# An antibody Fv against a DUF86 domain-containing protein

The binder covered a largely helical surface of a DUF86 domain-containing protein from Bacillota, combining an acid-rich stretch with the lysine and leucine side chains near the C-terminus. All structures and outcomes described here were computed, and none was measured.

Target sequence: MYGRCDDINNLNIDLLQQKSTDIIYARKLLNKYAKIPIRAFLADETVISAANYQLIVAIEAAQNICNHLAARVAKKAPTSYSDCYLILRDEGIISDELGSSLAKMAKFRNLLVHKYGNIDNAIVYNIISSGQLDYFNLFLEAVKKLVEE

Starting design: VH: DVQLQESGPSLVKPSQTLSLTCSVTGDSVSRGRWSWIRKFPGNRLEYMGYVLYKGFTYYNPSLKSRISITRDTSKNQYYLDLNSVTTEDTATYYCANLNKDYWGQGTLVTVSA VL: DIVLTQSPATLSVTPGNSVSLSCRASQSVKEFLHWYQQKSHESPRLLIKFATQLQSGIPSRFSGSGSGTDFTLSINSVETEDFGMYFCQQRKTENYTFGGGTKLEIK

In silico complex, binder last:
């Protein structure tokens, strides 16, 4: 089968399925938190911590999928977390908008992890409530297209 | 060093199928988004469509009933077929990968009786 | 379809002067707007990607600005090699569209 040897024979389906499940579960919880009015969200340290954690889970699971696809499909090593999504874009696996959005989310992960106690939780609330989590669904749809016959 | 080169007839009669080949060296057509773009007399550019992994395609709706873009990864080529051409299809045709800024030199195709 | 309107259609300039070229989209394309140069008998060459990002190998006298619907390509101190056609292109939707072009010519 011409032109398909890079896609199917190199993919770790169990890893992709595991990380996809992690994203789906994290997004489910984040959607629940996004339904809380912003004033109540910002007043509840337990919900804030849970939202931050679940957002990190989703971002890192997506990153693991991206790193796997970059290595096995694109045959390229990303120079950064965000560069990984630009590699997938260049290979036609994801759209320009999806690549740009996930790259921004990868950069935001650094703020969640390294800004220890200083992140503006209104920004987290905006991310989970403004439809930006839909980019994770679009990413999983692109992965599904890549692995399906 | 990546090169794209269009090849095919420079003259096609109305109602026939315009068929072009893009030969790619230095990168693989099995990956990436591979496009056809045309430039009409008067400098108007039109995006025609692409082919992508697994042979997925996108076609400009204005051409959708007449256009086919395919690839042959063993030859590292991809193709344009435009059916039922008229004189309005006279243009310079480019193969391209817009994400990587690869462009062929372009080939002028004249549709004339 | 997203229509891109470029203005002016022709821009006459003395080398050394600076110019700005306009591209307006019929609806928001966010940052997914790109600028190309095309000289006679050549293929298009990418200058600016994603509205503001200078493509590798392009002189720093070129710059892009804007987001949404209004975009500008600026050329600081035009050189003789800069004369030719300039096109904007959107890739926000899969039906990519090009502007009608601006011809940059010697005054």
């Amino acid at each position: 089968m011409y032109g398909r040897c890079d896609d199917i024979n190199n993919l770790n389906i169990d890893l992709l399925q595991q990380k996809s499940t992690d994203i789906i579960y994290a997004r489910k919880l984040l959607n629940k938190y996004a339904k809380i009015p912003i004033r109540a969200f910002l007043a509840d340290e337990t919900v804030i911590s849970a939202a931050n954690y679940q957002l990190i889970v989703a971002i890192e699971a997506a990153q693991n999928i991206c790193n796997h696809l970059a290595a096995r499909v694109a045959k390229k090593a990303p120079t950064s977390y965000s560069d990984c999504y630009l590699i997938l874009r260049d290979e036609g696996i994801i759209s320009d908008e999806l690549g740009s959005s996930l790259a921004k989310m990868a950069k935001f992960r650094n703020l969640l992890v390294h800004k220890y106690g200083n992140i503006d939780n209104a920004i987290v609330y905006n991310i989970i409530s403004s439809g930006q989590l839909d980019y994770f669904n679009l990413f999983l749809e692109a992965v599904k297209k890549l692995v399906e016959e | 060093d990546v090169q794209l080169q269009e090849s095919g007839p420079s003259l096609v009669k109305p109602s026939q199928t315009l068929s072009l080949t893009c030969s790619v060296t230095g990168d693989s057509v099995s990956r990436g988004r591979w496009s056809w773009i045309r430039k009409f007399p008067g400098n108007r550019l039109e995006y025609m469509g692409y082919v992508l992994y697994k042979g997925f395609t996108y076609y400009n709706p204005s051409l959708k009933s007449r256009i086919s873009i395919t690839r042959d990864t063993s030859k590292n080529q991809y193709y344009l077929d435009l059916n039922s051409v008229t004189t309005e299809d006279t243009a310079t045709y480019y193969c391209a990968n817009l994400n990587k800024d690869y462009w062929g030199q372009g080939t002028l195709v004249t549709v004339s009786a | 379809d997203i229509v891109l309107t470029q203005s002016p259609a022709t821009l006459s300039v003395t080398p050394g002067n600076s110019v700005s070229l306009s591209c307006r989209a019929s609806q928001s394309v966010k940052e997914f707007l790109h600028w190309y140069q095309q000289k006679s008998h050549e293929s298009p060459r990418l200058l600016i990607k994603f509205a503001t990002q200078l493509q590798s190998g392009i002189p720093s006298r070129f710059s892009g600005s804007g987001s949404g619907t209004d975009f500008t390509l600026s050329i600081n101190s035009v050189e003789t090699e800069d004369f030719g056609m300039y096109f904007c292109q959107q890739r926000k939707t899969e039906n990519y569209t090009f502007g009608g072009g601006t011809k940059l010519e010697i005054k």

Numbering runs sequentially along each chain and follows no antibody scheme. Binder residues are marked heavy or light, and unmarked residues belong to the target.

In the starting model, CDR-H2 lay against K145 and L146, while heavy R31 and heavy K100 formed salt bridges with E91. Light K30 and light K92 paired with E97, light E31 paired with K104, and the rings of light F32 and light F50 lay beside D96. Each trial was built on the best design so far and compared with it.

## CDR-H2 and the surrounding loops

In trial 1, heavy Y53K + light F50M was predicted to impair binding severely. Heavy Y53 had rested on L146, and light F50 on R89 and D96. The variant could not be placed reliably on the target, so its contacts were unknown. Replacing two broad rings with flexible chains may have removed needed packing, and the starting design was kept.

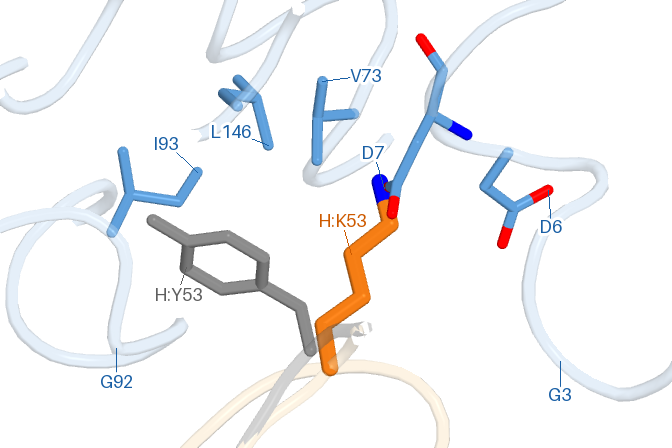
Heavy Y53K laid onto the earlier pose near V73, I93 and L146, with the old side chain gray, the new one orange and target residues blue. Dashes in these pictures mark polar contacts in a single prediction; the discussion ignores those that don't recur across predictions.

Trial 2, heavy S28W + heavy Y58F + light H34Y, was expected to help. In CDR-H1, heavy W28 reached Y2 and G3, where serine had made no lasting contact. In CDR-L1, light Y34 hydrogen-bonded to D96, which histidine had only grazed. Heavy position 58 had no stable contact before or after. Nearby, heavy S30 gained a hydrogen bond to D6, while heavy R31 and heavy G32 lost their bonds to E91. The longer reach of the new rings may have contributed, although no change was isolated. All three were carried forward.

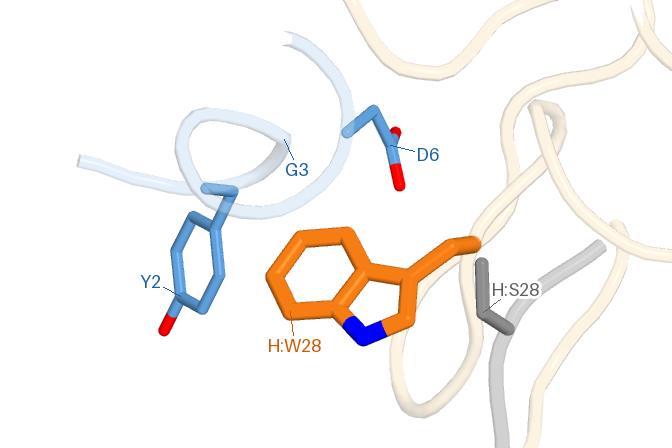
Heavy S28W beside Y2, G3 and D6.

Heavy K54W + light K92N, in trial 3, was predicted to be very harmful and was discarded. Heavy K54 had lain against L146, and light K92, in CDR-L3, had formed a salt bridge with E97. No dependable complex emerged. Both changes removed a positive charge, and asparagine could not have supplied the ion pair with E97.

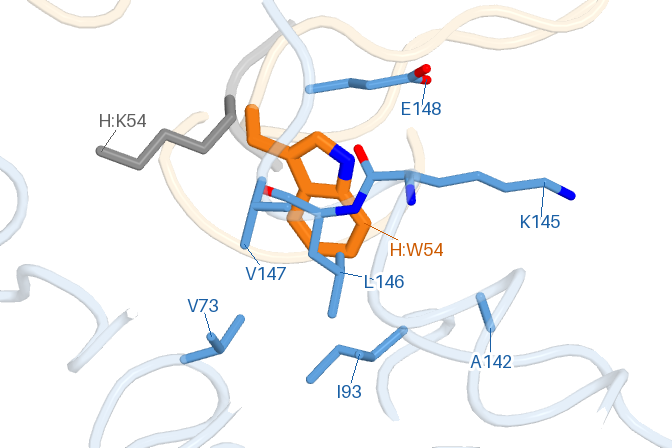
Heavy K54W laid onto the earlier pose near K145, L146 and E148.

Trial 4 combined heavy F56N + light Y34H, which was expected to hurt. Heavy F56 had leaned on K145, whereas the smaller asparagine hardly reached it. Light H34 preserved the hydrogen bond to D96 in this model. Lost packing against the lysine was therefore the more visible explanation, and neither change was kept.

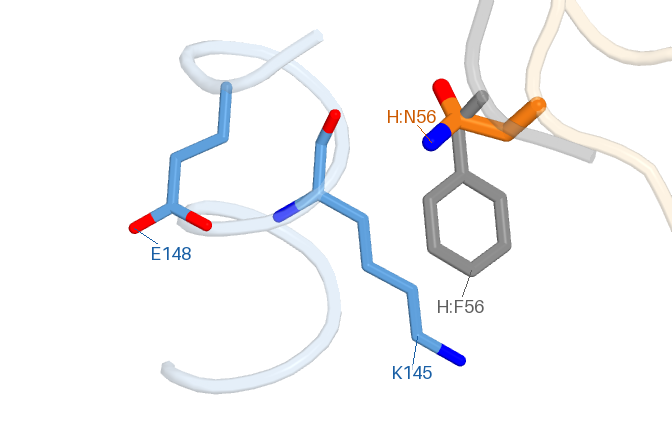
Heavy F56N beside K145 and E148.

In trial 5, heavy Y53L + light E94N was predicted to be harmless, with no clear gain. Heavy L53 still touched L146 but lacked the tyrosine's contact with V73 and its hydrogen bond to the N9 backbone. Light N94 gave up a salt bridge with K145, and heavy R31 lost one with D6. These contacts appeared dispensable in this setting, but the best design so far stayed in place.

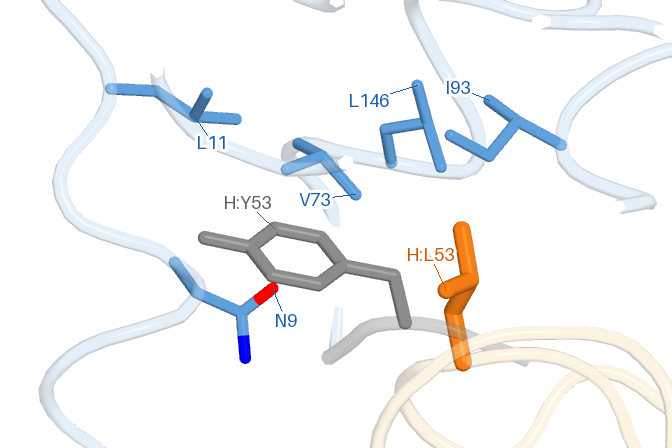
Heavy Y53L among N9, V73 and L146.

## CDR-L1 and the surface from D96 to K104

Binding was predicted to improve with heavy F56H + light F32L in trial 6. Heavy H56 kept a flat ring against K145, holding a contact that asparagine had nearly lost. Light L32 stayed against D96 and E97 but no longer met S100. Meanwhile, heavy R31 and heavy G32 recovered their bonds to E91 as the links to D6 disappeared. The benefit may have come from this resettling of CDR-H1, since neither changed residue gained a partner. Both changes were adopted.

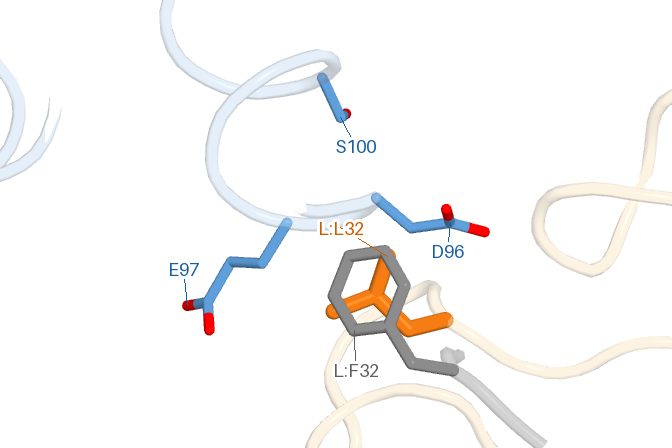
Light F32L beside D96, E97 and S100.

Trial 7, heavy R31K + light E31L + light F50N, was predicted to diminish binding sharply. Heavy R31 had bonded to E91 and the V73 backbone, light E31 to S100 and K104, and light F50 had covered R89 and S100. The variant's position was too uncertain to interpret, and it was dropped. Lysine retained the charge of arginine, but leucine could not replace a carboxylate, and asparagine offered much less surface than phenylalanine.

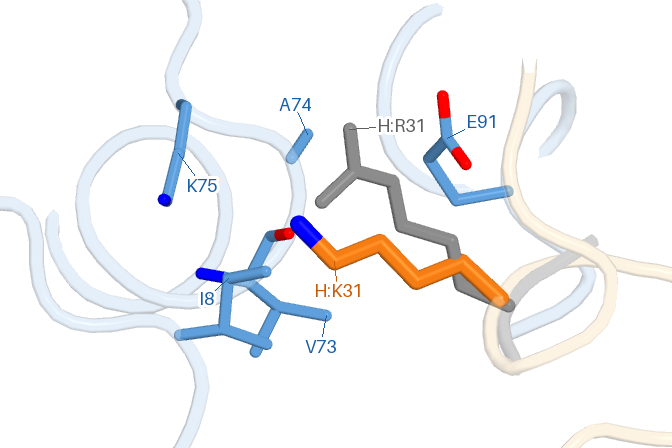
Heavy R31K laid onto the earlier pose near V73, K75 and E91.

Heavy K54A + light E31D was expected to hurt badly in trial 8 and was also set aside. Heavy K54 had hydrogen-bonded to the backbone of L146 and V147, which an alanine side chain cannot do. Aspartate kept the charge of light E31 but may have been too short for S100 and K104. Without a trustworthy model of the complex, both explanations remained tentative.

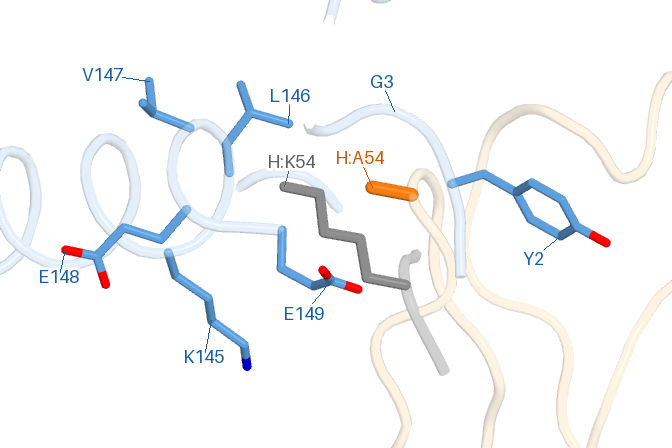
Heavy K54A near L146, V147 and E148.

## The two ends of the target chain

In trial 9, heavy L52D + heavy L98N was predicted to boost binding. Heavy L52 had touched G92, whereas heavy D52 formed a salt bridge with K145. Its neighbours also engaged further, heavy Y53 with I93 and heavy K54 with the side chain and backbone of K145. Heavy position 98, in CDR-H3, had no steady partner either way. Heavy R31 let go of E91, and heavy K100 was no longer close to the like-charged K76. The new ion pair was a plausible cause, though it was not tested alone. Both changes were carried forward.

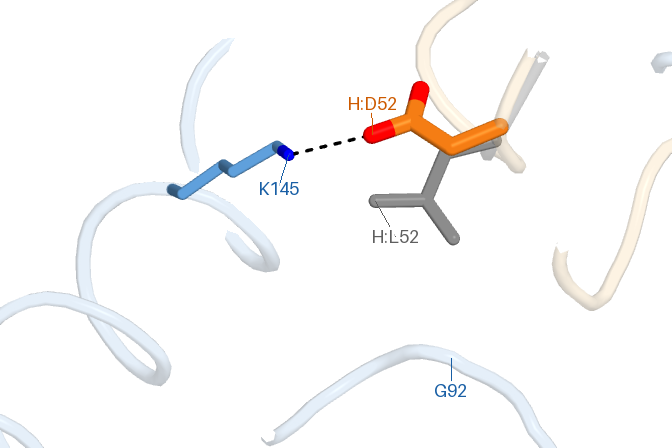
Heavy L52D beside G92 and K145.

Trial 10, heavy D52S + heavy K54W + light L32F, was predicted to impair binding greatly. Heavy S52 lost the salt bridge with K145 and only brushed G92. Heavy W54 found hydrophobic contacts with I8, L11 and L146, but gave up the lysine's hydrogen bonds to the backbone of K145, L146 and E148. Light F32 regained S100, while heavy G32 lost its bond to E91. Added nonpolar contact apparently could not make up for the polar losses, and the variant was rejected.

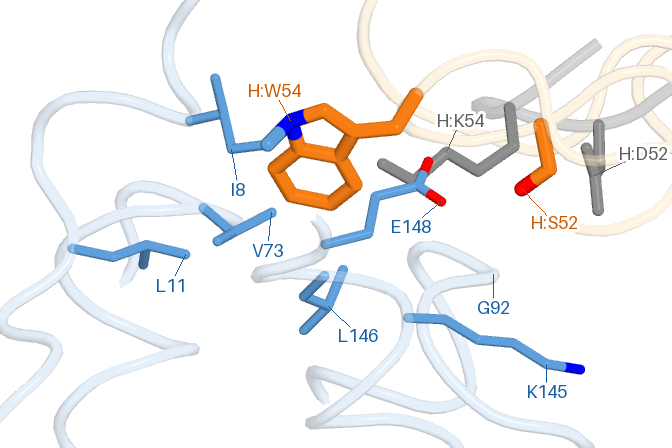
Heavy K54W and heavy D52S near I8, L11, K145 and L146.

A large loss of binding was predicted for heavy Y53L + light K30W + light E31Y in trial 11. Heavy Y53 had spanned G92, I93, K145 and L146. Light K30 had bonded to E97 and Y135, and light E31 to S100 and K104. The variant found no convincing placement and was not kept. Because heavy Y53L had been tolerated in trial 5, suspicion fell on removing the CDR-L1 charges, although the tyrosine's surroundings had changed since then.

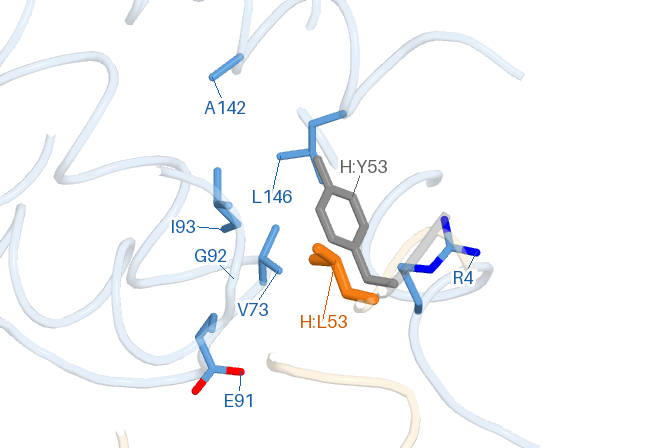
Heavy Y53L near G92, I93 and L146.

Trial 12, heavy W28S + light N95D, was expected neither to help nor to hurt. Returning to serine removed the contact with Y2, while heavy R31 regained its salt bridge with E91. Light position 95 had no lasting contact in either form. The tryptophan thus seemed unnecessary in this background, though it remained in the best design so far.

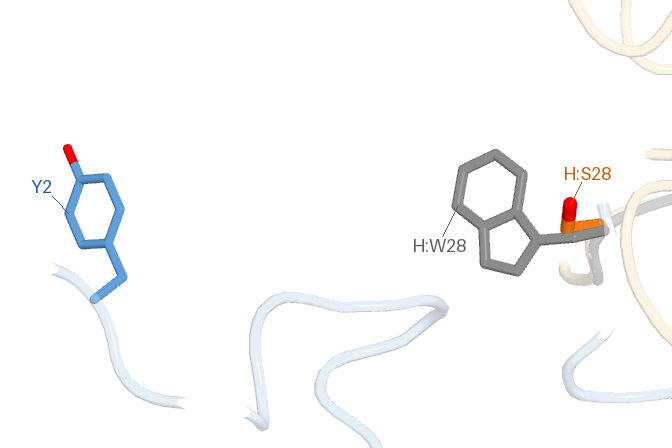
Heavy W28S beside Y2.

## The stretch from R89 to E97 and its flanks

Heavy G32Y + light K92R, in trial 13, was predicted to be strongly harmful. Heavy Y32 kept the backbone hydrogen bond to E91 and added packing against D90 and E91. Light R92 kept the salt bridge with E97 but lost the lysine's close packing there. Although heavy R31 paired with E91, heavy K100 lost both D90 and E91 and came near the like-charged K76. The new ring may have displaced it, and neither change was retained.

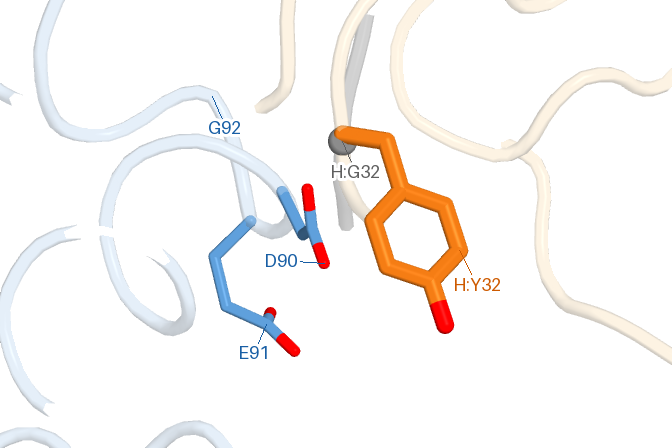
Heavy G32Y beside D90, E91 and G92.

In trial 14, light K30R + light Y34M was expected to hurt considerably. Light R30 preserved the bonds to E97 and Y135 and added one to S101, but brought its positive charge close to K104. Light M34 lost the hydrogen bond to D96, which heavy N99 and light Y96 now bonded instead. Heavy N99 left the R89 backbone, and light F50 slipped off L86 and S100. Repulsion and this rearrangement could both have contributed, and the pair was dropped.

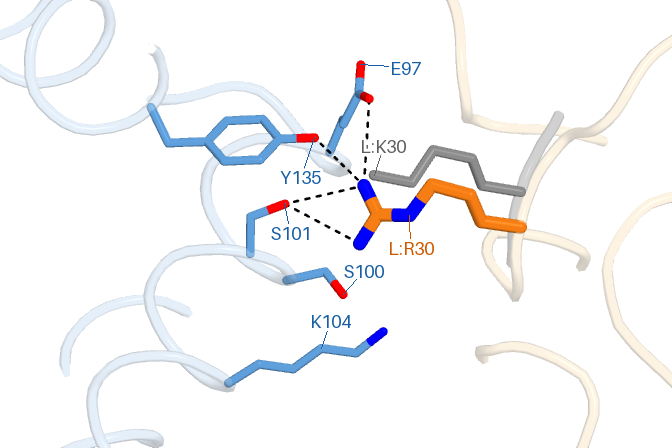
Light K30R among E97, S101, K104 and Y135.

Trial 15 introduced heavy K54F + light Y34W and was predicted to diminish binding markedly. The complex could not be modelled with confidence, and the variant was discarded. Phenylalanine lacked the amine with which heavy K54 had bonded to the C-terminal backbone. Tryptophan can donate a hydrogen bond, but its bulk and geometry may have suited D96 less well than light Y34 had.

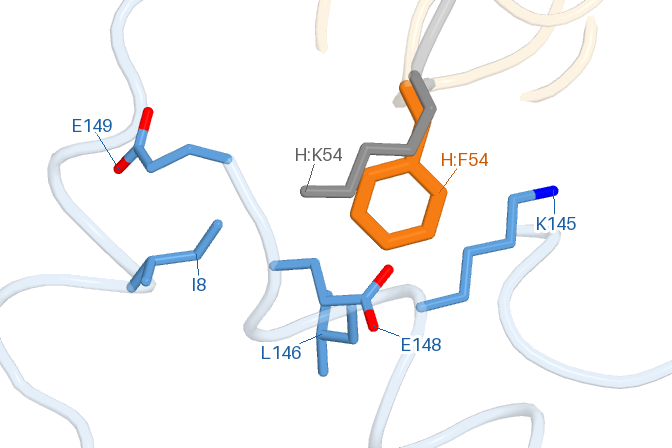
Heavy K54F laid onto the earlier pose near K145, L146 and E148.

In trial 16, heavy G32W + heavy N99Y was predicted to be highly harmful. Heavy G32 had bonded backbone to backbone with E91, while heavy N99 had nestled against R89 and D90 and hydrogen-bonded to the R89 backbone. No reliable arrangement was obtained, and the changes were not kept. Two large rings may have crowded a region where the chains approached closely.

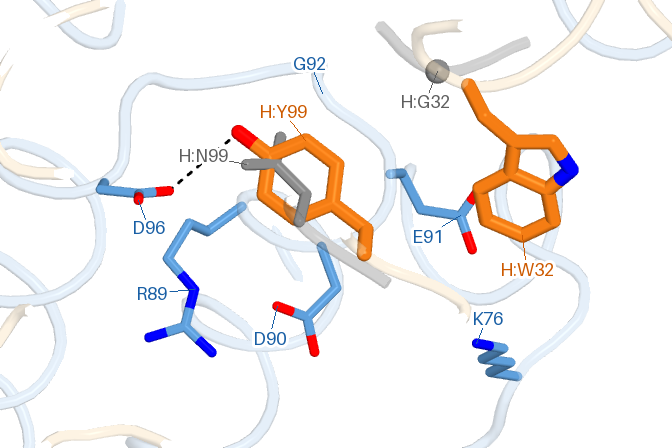
Heavy N99Y and heavy G32W near R89, D90 and E91.

## What the target wants from a binder

The best design overall came from trial 9 and was predicted to bind far better than the start, with a confidently modelled interface. It carried heavy S28W + L52D + F56H + Y58F + L98N and light F32L + H34Y.

Final design: VH: DVQLQESGPSLVKPSQTLSLTCSVTGDWVSRGRWSWIRKFPGNRLEYMGYVDYKGHTFYNPSLKSRISITRDTSKNQYYLDLNSVTTEDTATYYCANNNKDYWGQGTLVTVSA VL: DIVLTQSPATLSVTPGNSVSLSCRASQSVKELLYWYQQKSHESPRLLIKFATQLQSGIPSRFSGSGSGTDFTLSINSVETEDFGMYFCQQRKTENYTFGGGTKLEIK

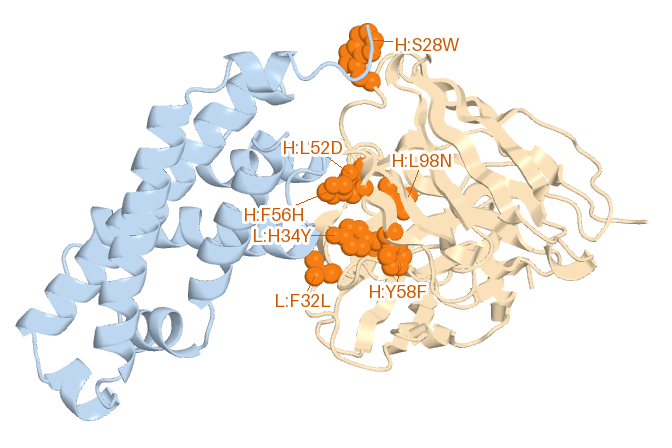
The whole final complex, with the target pale blue, the binder pale orange and side chains that differ from the start shown as orange spheres.

Because changes always came in groups, preferences at single positions remained inferences. At the target's C-terminal end, the predictions favored an acid at heavy 52 to pair with K145, a ring at heavy 56 to lie against it, and a hydrophobic side chain at heavy 53 for L146. They also favored lysine at heavy 54, within reach of the backbone, as every variant that replaced it fared much worse.

Along the acidic stretch, the predictions favored matching charges: heavy K100 for E91, light R91 for D96, and light K30 and light K92 for E97, with light E31 opposite K104. Light Y34 supplied a hydrogen bond to D96, light F50 a broad face over L86 and R89, and leucine sufficed at light 32. The contact between heavy W28 and Y2 appeared optional.

The predictions argued against bulky rings at heavy G32 and heavy N99, against trading charged contacts for aromatic bulk, and against assuming that a swap of like charges, such as arginine for lysine, would preserve the fit.